# Side-chain changes in a minibinder against a Methylobacterium transporter

The target is a transporter from Methylobacterium.

Target sequence: MKARFRRTVAALGALVLSFTGTAAHAASAAQPGQTLGLPTGAQLPIGLILLDTSSFGIRDTSPVQSESNINLPGVVWVPGVHIFGGRLHLIYIQPVVAARSAAAGGRYQSGIGVPLVAAQLAWKLSGNFNVSYLLGGYLPIDTQFLINQGSIQQRFAATYNGDGWNVTGNLLYGTYLDATNKQGAFYPDFLNLDVTATKKFGKWEIGPVAFGSTDLPTNRLNYRHQGQVAVGGLVGYNFGDFFIQAYVTRDVIERNYGGYDTRGWLRSVFFLYKQAEPGAPMGGLLARNQP

Starting binder sequence: SDLEKLLKKILKAFQDYSSGLAKAYKALGKALLDILDDDDLDDDEKDEKIDEAFEEFGKSMRQVIKNLKKALKDASDDEEYKEAIDFFFSFNN

Backbone model:
């Protein structure tokens, strides 16, 4: 009786570990599409910013659809320091995830994901053209959800912000420090691209968005290379001291991601602390009246 | 430890903040649906009600930030810590 019970528990545990070790519904440490709508190439106001990007997606996984709620609360500190002419942004993002899939026995499981700690330099080049470079790390944590190994994150962004536009491309490059997560699932390095083309109309913002994600080449035998391309639309509203954005995306290309994803996104950006920009005619962030 | 207690209170404050954001978004969504489904309102009345819904949402979101500031400030009795919270949340003072 005891030996049969222990073997049954061990078999169930092994089965659960085998299924919980798959990240069939996320190919990269950086969630693809998470920076859509943000002018990631541009300088942020000096101060402290709360950034919350939340999403819920339903993926056409067979035989049972997969669902995920991914929340990316974060803080950005812009201390007013310039390095090589770029404005320094210090970034911390703590993923909080709830997901359901057949691999997890059909139940919702929730937990924290690997946090991002990063530094970004943003340059205002000329006129309305801006570029940025981000170097950071996803810090490994002991979790059974999603990708849980450490990685290095680099991002290269360009933003045109003239005449109320936000035309941004953000290239996200991830390099894993450990090729397998804690459950033994393999994840190759990845490349994501987030593209935004929105325009402001008074307090409103509207326009198309698109993103892509792909695994980079690997020598791992029998690895099923994951990739996706999604398109969508974004609307936003600026309250002055904070703004919100909502966008929807739908996969138009899906490769080994467990089906086509349809995802709704909500973002809040709060400007908590402000300092006058050098040479500004009025002090404070409220007086600046962000466009 | 005192650090552990502080970190737990900070975590609780951000959990309540996240819940507050969700509640504000849910209220806005319901308000907008109720306005759009109200056959007794003409287009101008709907537009006015939508503006009011966004104003109420703005108030709710600002209250979420005020609640977060208070919860974070209450997380420690250290005066330098309290001053830092006041400084970083000075937009909402």
């Amino acid at each position: 009786m005891k030996a049969r019970f222990r073997r049954t528990v061990a078999a169930l545990g092994a089965l659960v570990l085998s299924f919980t070790g798959t990240a069939a519904h996320a190919a990269s440490a950086a969630q693809p599409g998470q920076t859509l709508g943000l002018p990631t190439g541009a300088q942020l106001p000096i101060g402290l910013i709360l950034l919350d990007t939340s999403s819920f997606g339903i993926r056409d996984t067979s035989p049972v659809q997969s669902e995920s709620n991914i929340n990316l609360p974060g803080v950005v500190w812009v201390p007013g320091v310039h390095i090589f002419g770029g404005r320094l942004h210090l970034i911390y993002i703590q993923p909080v995830v709830a997901a359901r899939s057949a691999a997890a026995g059909g139940r919702y499981q929730s937990g924290i994901g690997v946090p991002l700690v990063a530094a970004q330099l943003a340059w205002k080049l000329s006129g309305n053209f801006n570029v940025s470079y981000l170097l950071g790390g996803y810090l490994p944590i002991d979790t059974q959800f999603l990708i849980n190994q450490g990685s290095i994150q680099q991002r290269f962004a360009a933003t045109y912000n003239g005449d109320g536009w936000n035309v941004t491309g953000n290239l996200l490059y991830g390099t894993y420090l450990d090729a397998t997560n804690k459950q033994g699932a393999f994840y190759p390095d990845f490349l994501n691209l987030d593209v935004t083309a929105t325009k402001k109309f008074g307090k409103w913002e509207i326009g198309p968005v698109a993103f892509g994600s792909t695994d980079l080449p690997t020598n791992r035998l029998n690895y099923r290379h994951q990739g996706q391309v999604a398109v969508g639309g974004l609307v936003g509203y600026n309250f002055g001291d904070f703004f919100i954005q909502a966008y929807v995306t739908r996969d138009v290309i899906e490769r080994n991601y467990g089906g086509y994803d349809t995802r709704g996104w909500l973002r809040s950006v709060f400007f908590l602390y402000k300092q006058a920009e050098p040479g500004a005619p009025m002090g404070g962030l409220l007086a600046r009246n962000q466009p | 430890s005192d650090l552990e207690k502080l970190l737990k209170k900070i975590l609780k404050a951000f959990q309540d903040y996240s819940s507050g954001l969700a509640k504000a978004y849910k209220a806005l969504g319901k308000a907008l649906l109720d306005i759009l489904d109200d056959d007794d309102l003409d287009d101008d009345e709907k537009d006015e009600k939508i503006d009011e819904a966004f104003e109420e949402f703005g108030k709710s979101m600002r209250q979420v930030i005020k609640n977060l500031k208070k919860a974070l400030k209450d997380a420690s009795d250290d005066e330098e810590y309290k001053e830092a919270i006041d400084f970083f949340f000075s937009f909402n003072n």

All structures and outcomes described here are computed predictions, and none has been confirmed by experiment.

## 1. Y17H

Y17H, in helix 1, makes predicted binding much weaker than in the starting design. The tyrosine lies against target L50, D52 and F270 and hydrogen-bonds to D52, whereas histidine finds no stable partner. Binder L21 and Y25 also lose contacts, suggesting that the larger ring helps seat the helix. The starting design remains the parent.

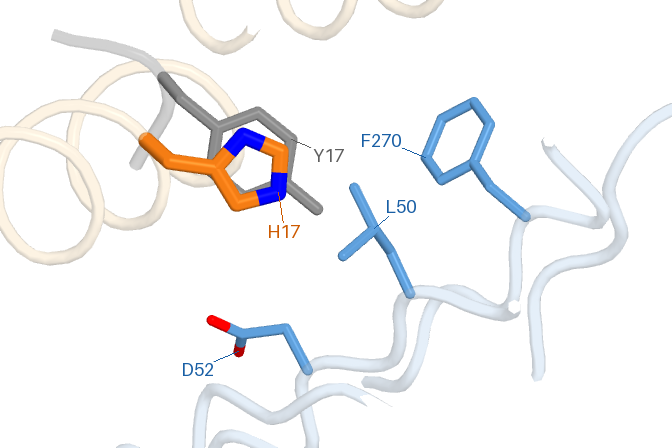
Y17H, with the old side chain in gray, the new one in orange, and target L50, D52 and F270 in blue. In every panel, a dashed line is a polar contact in that particular model; the text follows the consensus of the predictions, so the two can differ.

## 2. F87S+F88M

With F87S+F88M in helix 3, the modelled interaction is essentially unchanged. Binder F87 only grazes target Y273, so serine gives up little. Methionine at 88 retains target L48 but releases W77 and Y273. Neither binder ring appears essential, and the parent is kept.

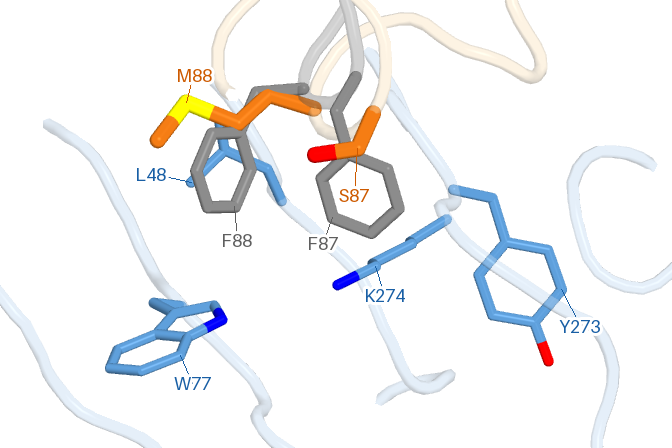
F87S+F88M beside target L48, W77, Y273 and K274.

## 3. Y25Q

The helix 1 mutant Y25Q is a far poorer predicted binder. The parent's tyrosine rests on target I244 and L266 and hydrogen-bonds to S268 and the R267 backbone. With glutamine, the binder cannot be placed reliably. Glutamine can form hydrogen bonds too, so the missing ring is the likelier cause.

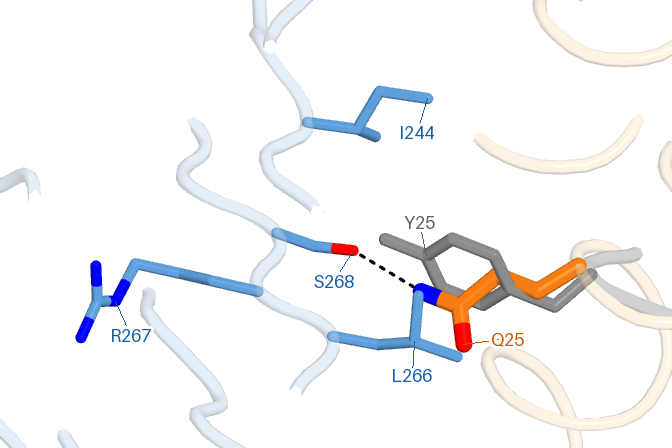
Y25Q with target I244, L266, R267 and S268.

## 4. N92V

N92V, in the binder's C-terminal loop, leaves predicted affinity about where it was. Asparagine brushes target D241 and L272, and valine brushes only L272. Binder F91 also leaves target D241 and F271, at no apparent cost. The change is not kept.

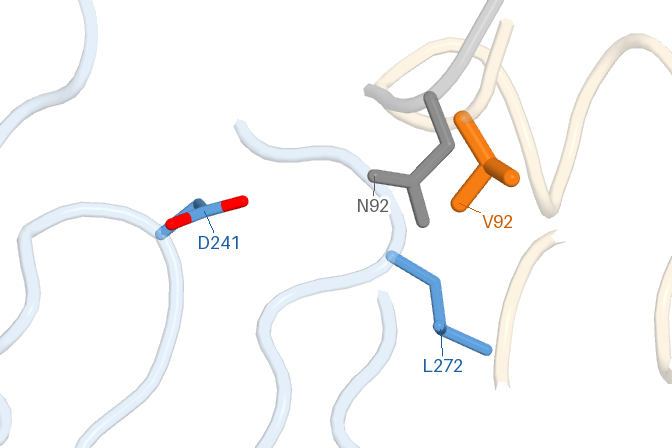
N92V near target D241 and L272.

## 5. Y25R+R62M

Predicted affinity decreases sharply with Y25R+R62M. The binder shifts, and its R25 hydrogen-bonds to target S268 without reproducing the tyrosine's packing. In helix 2, M62 still touches target D241 and F242 but lacks arginine's salt bridge to D241 and hydrogen bond to the F239 backbone. Either change could be responsible.

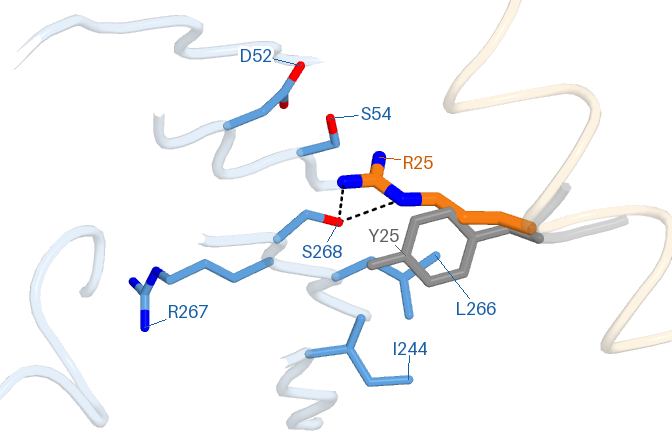
Y25R among target D52, I244, L266, R267 and S268.

## 6. M61K+F91H

M61K+F91H comes out far behind in the prediction. In the parent, M61 of helix 2 sits on target F242 and F270, while loop residue F91 meets target D241, F271 and L272. The mutant docks differently, pairing K61 with target D189 and H91 with target D178. A charge probably suits the phenylalanine patch poorly, although the two effects are not separated.

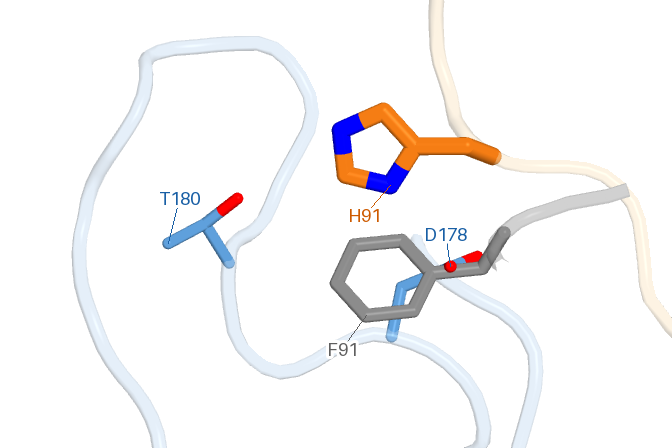
F91H near target D178 and T180, with the old binder overlaid on the new pose.

## 7. M61V

The modelled interaction gets much weaker with M61V. Valine still reaches target F242 and F270, and only the contact between binder L21 and target D52 disappears, which hardly explains so large a drop. Long, flexible methionine may fill this space better than a short, branched side chain.

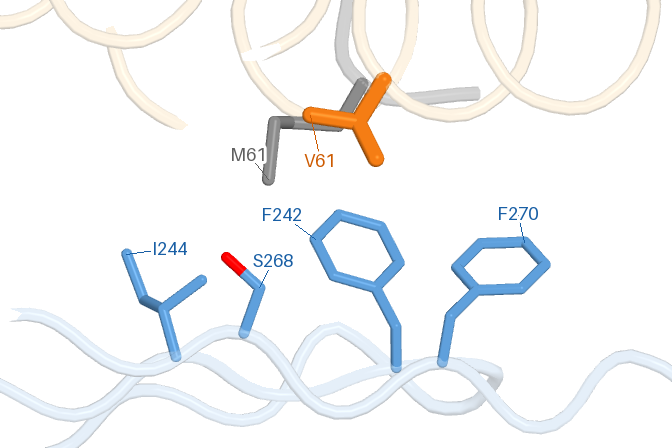
M61V with target F242, I244, S268 and F270.

## 8. Y25F

Y25F is roughly level with the parent in the prediction and is not adopted. Removing the hydroxyl eliminates the hydrogen bonds to target R267 and S268, but the ring lies against I244, L266 and S268. Taken with the glutamine and arginine mutants, this suggests that aromatic packing is the position's main contribution.

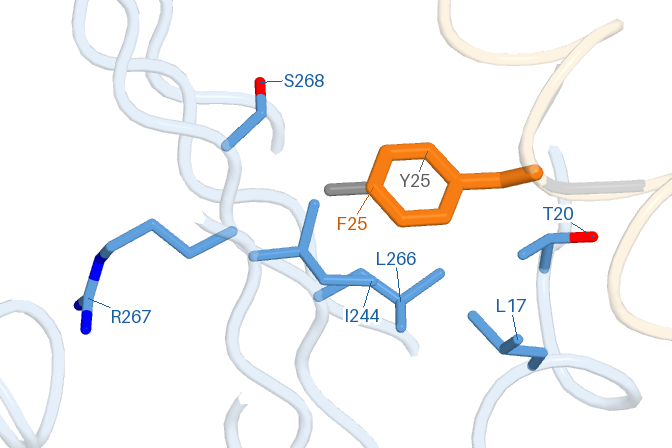
Y25F near target I244, L266, R267 and S268, with the old binder overlaid on the new pose.

## 9. F89W

Predicted binding is much weaker after F89W in helix 3. Phenylalanine sits against target L272, which tryptophan only skims. The surrounding segment rearranges: binder F87 and F91 meet target W77, and F91 leaves target D241 and F271. The indole may be too bulky to lie as phenylalanine does.

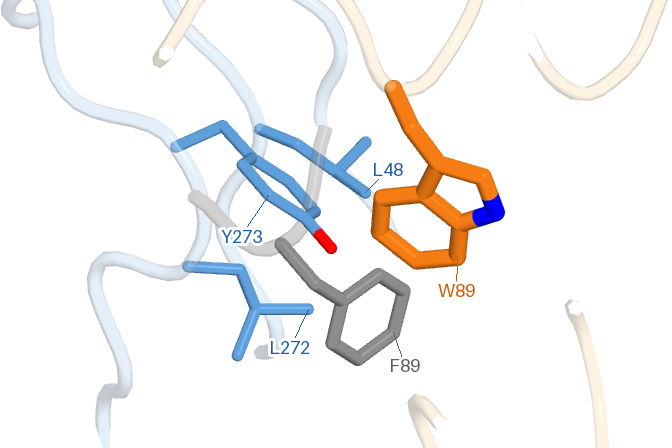
F89W near target L48, L272 and Y273, with the old binder overlaid on the new pose.

## 10. F89I

F89I gives a poorer predicted binder than the parent, though the loss is smaller than with tryptophan. Isoleucine holds no lasting contact with target L272, and binder F87, F88 and F91 shift their contacts. Since both replacements are hydrophobic, phenylalanine's shape seems to matter here.

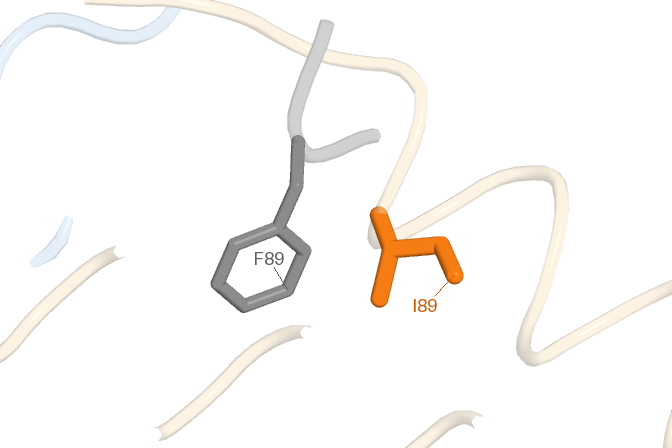
F89I, with the old binder overlaid on the new pose and no target residue close enough to draw.

## 11. F91S

F91S makes little difference to predicted binding. Serine gives up the ring's packing against target D241, F271 and L272 and gains nothing steady in return. Those contacts therefore seem dispensable, and their loss is unlikely to explain the position 89 results. The parent stays.

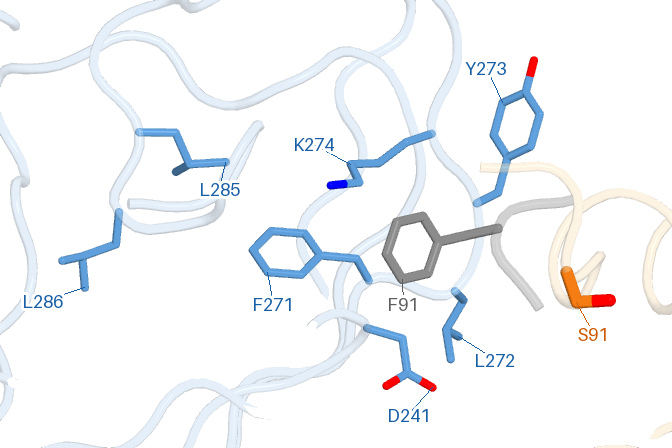
F91S with target D241, F271, L272, Y273 and K274.

## 12. N92F

Predicted affinity increases with N92F, and this mutant becomes the parent. Phenylalanine settles against target D241 and L272, which asparagine scarcely reached. Binder F88 loses target W77, and binder F91 loses target D241. A large ring plausibly spans a gap that asparagine and valine leave open.

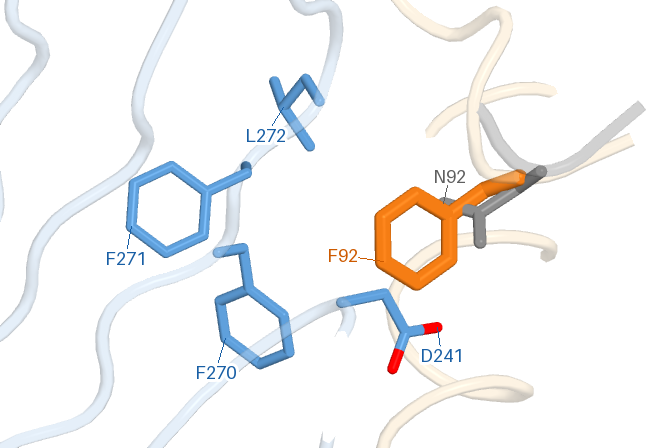
N92F near target D241, F270, F271 and L272, with the old binder overlaid on the new pose.

## 13. Y25D+D51E

Against the new parent, Y25D+D51E falls far behind in the prediction. The parent's Y25 contacts target L17, I244 and L266, and its helix 2 residue D51 forms a salt bridge with target R6. The mutant has no dependable docked structure. A carboxylate facing the hydrophobic patch is the likelier problem, given the other position 25 mutants, but D51E may contribute.

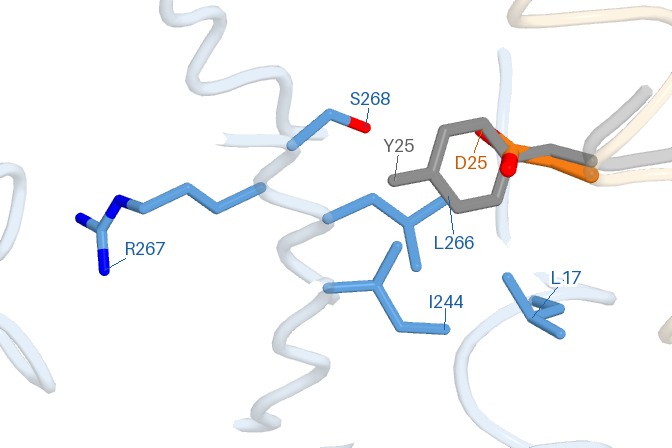
Y25D with target L17, I244, L266, R267 and S268.

## 14. F54M+F91N

The modelled interaction gets stronger with F54M+F91N, and both changes join N92F in the parent. In helix 2, methionine covers target W204, Y237 and F239, as phenylalanine did. Asparagine at 91 gives up target Y273 and K274 but preserves the packing and backbone-to-backbone hydrogen bond with L272. It also adds a hydrogen bond to the target's F271 backbone. That bond may fasten the loop to the strand, though neither change is tested alone.

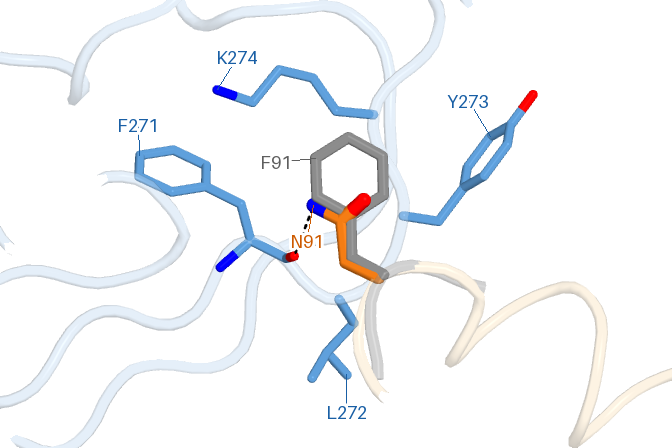
F91N beside target F271, L272, Y273 and K274.

## 15. I65Y

I65Y, in helix 2, yields a much poorer predicted binder. Isoleucine touches target F270, and tyrosine reaches L50 and L272 as well. However, binder L21 loses target F270, binder Y25 loses its hydrogen bond to target S268, and binder F92 leaves target D241. The added bulk may wedge the surfaces apart.

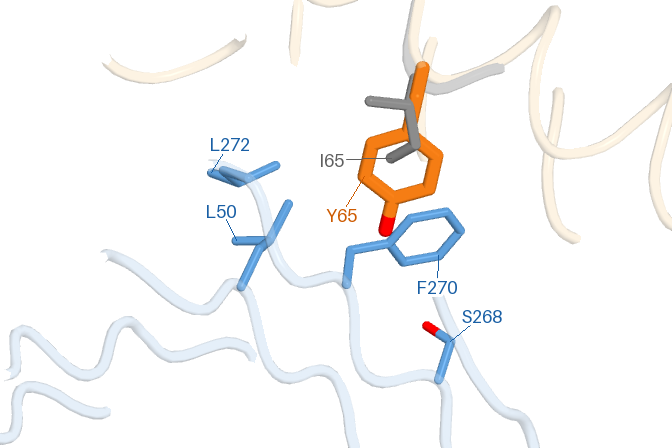
I65Y near target L50, S268, F270 and L272, with the old binder overlaid on the new pose.

## 16. F87M

Predicted affinity holds about steady with F87M, which is not carried forward. Methionine leans on target Y273 as the parent's phenylalanine does. Together with the earlier serine, this points to a tolerant position.

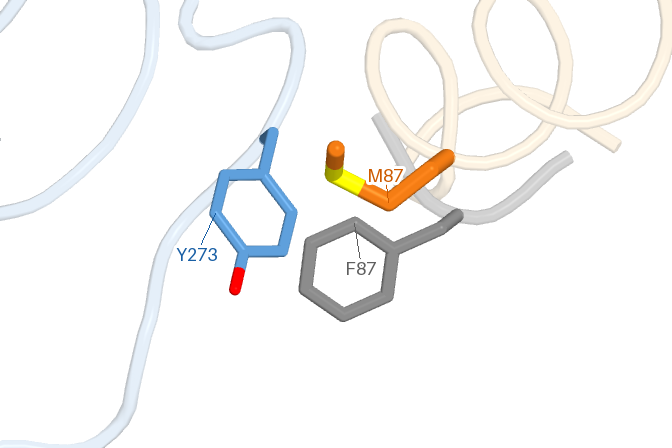
F87M beside target Y273.

## 17. L21A+F88R

L21A+F88R greatly weakens predicted binding. The parent's L21, in helix 1, contacts target D52 and F270, and its F88 contacts target L48. Neither replacement finds a stable partner. The binder shifts and gains some contacts elsewhere, but its F87 leaves target Y273, and its F89 and S90 detach from target L272. Lost hydrophobic packing at either changed position could account for the result.

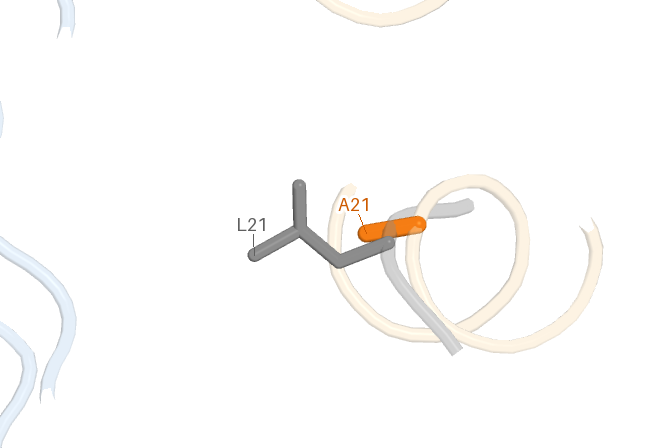
L21A, with the old binder overlaid on the new pose and no target residue close enough to draw.

## The final design and what the target favors

The best design carries F54M+F91N+N92F. It is a much better predicted binder than the starting design, and its interface is modelled with confidence.

Final sequence: SDLEKLLKKILKAFQDYSSGLAKAYKALGKALLDILDDDDLDDDEKDEKIDEAMEEFGKSMRQVIKNLKKALKDASDDEEYKEAIDFFFSNFN

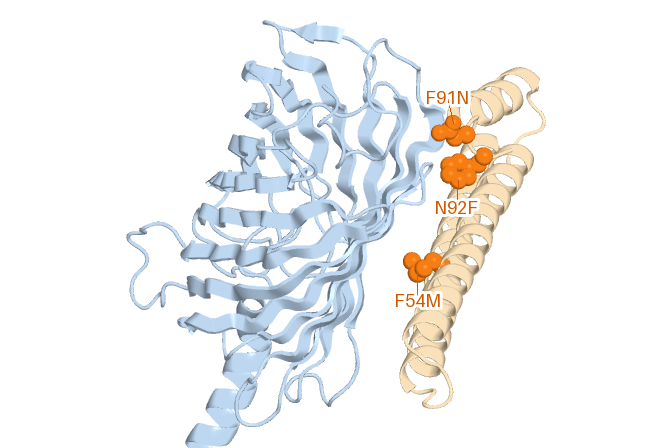
The final complex, with the target in pale blue, the binder in pale orange and side chains that differ from the start as orange spheres.

The predictions favor closely fitted hydrophobic side chains across the target's strands. Binder helix 1 does best with tyrosine at 17, against target L50 and F270, and an aromatic ring at 25, against target I244 and L266. Leucine at 21 probably helps. In helix 2, the preferred residues are methionine at 61 and isoleucine at 65, both over target F270. Binder position 54 accepts methionine or phenylalanine, and R62 supplies a salt bridge to target D241 whose separate value is untested.

Near the binder's C-terminus, the predictions favor phenylalanines at 89 and 92, around target L272. Position 91 needs no ring and may benefit from asparagine's hydrogen bond to the target backbone. Position 87 is permissive, and 88 tolerates methionine.

The changes to avoid are polar or charged replacements for the ring at 25, histidine at 17, valine and probably lysine at 61, isoleucine at 89, and extra bulk at 65 or 89.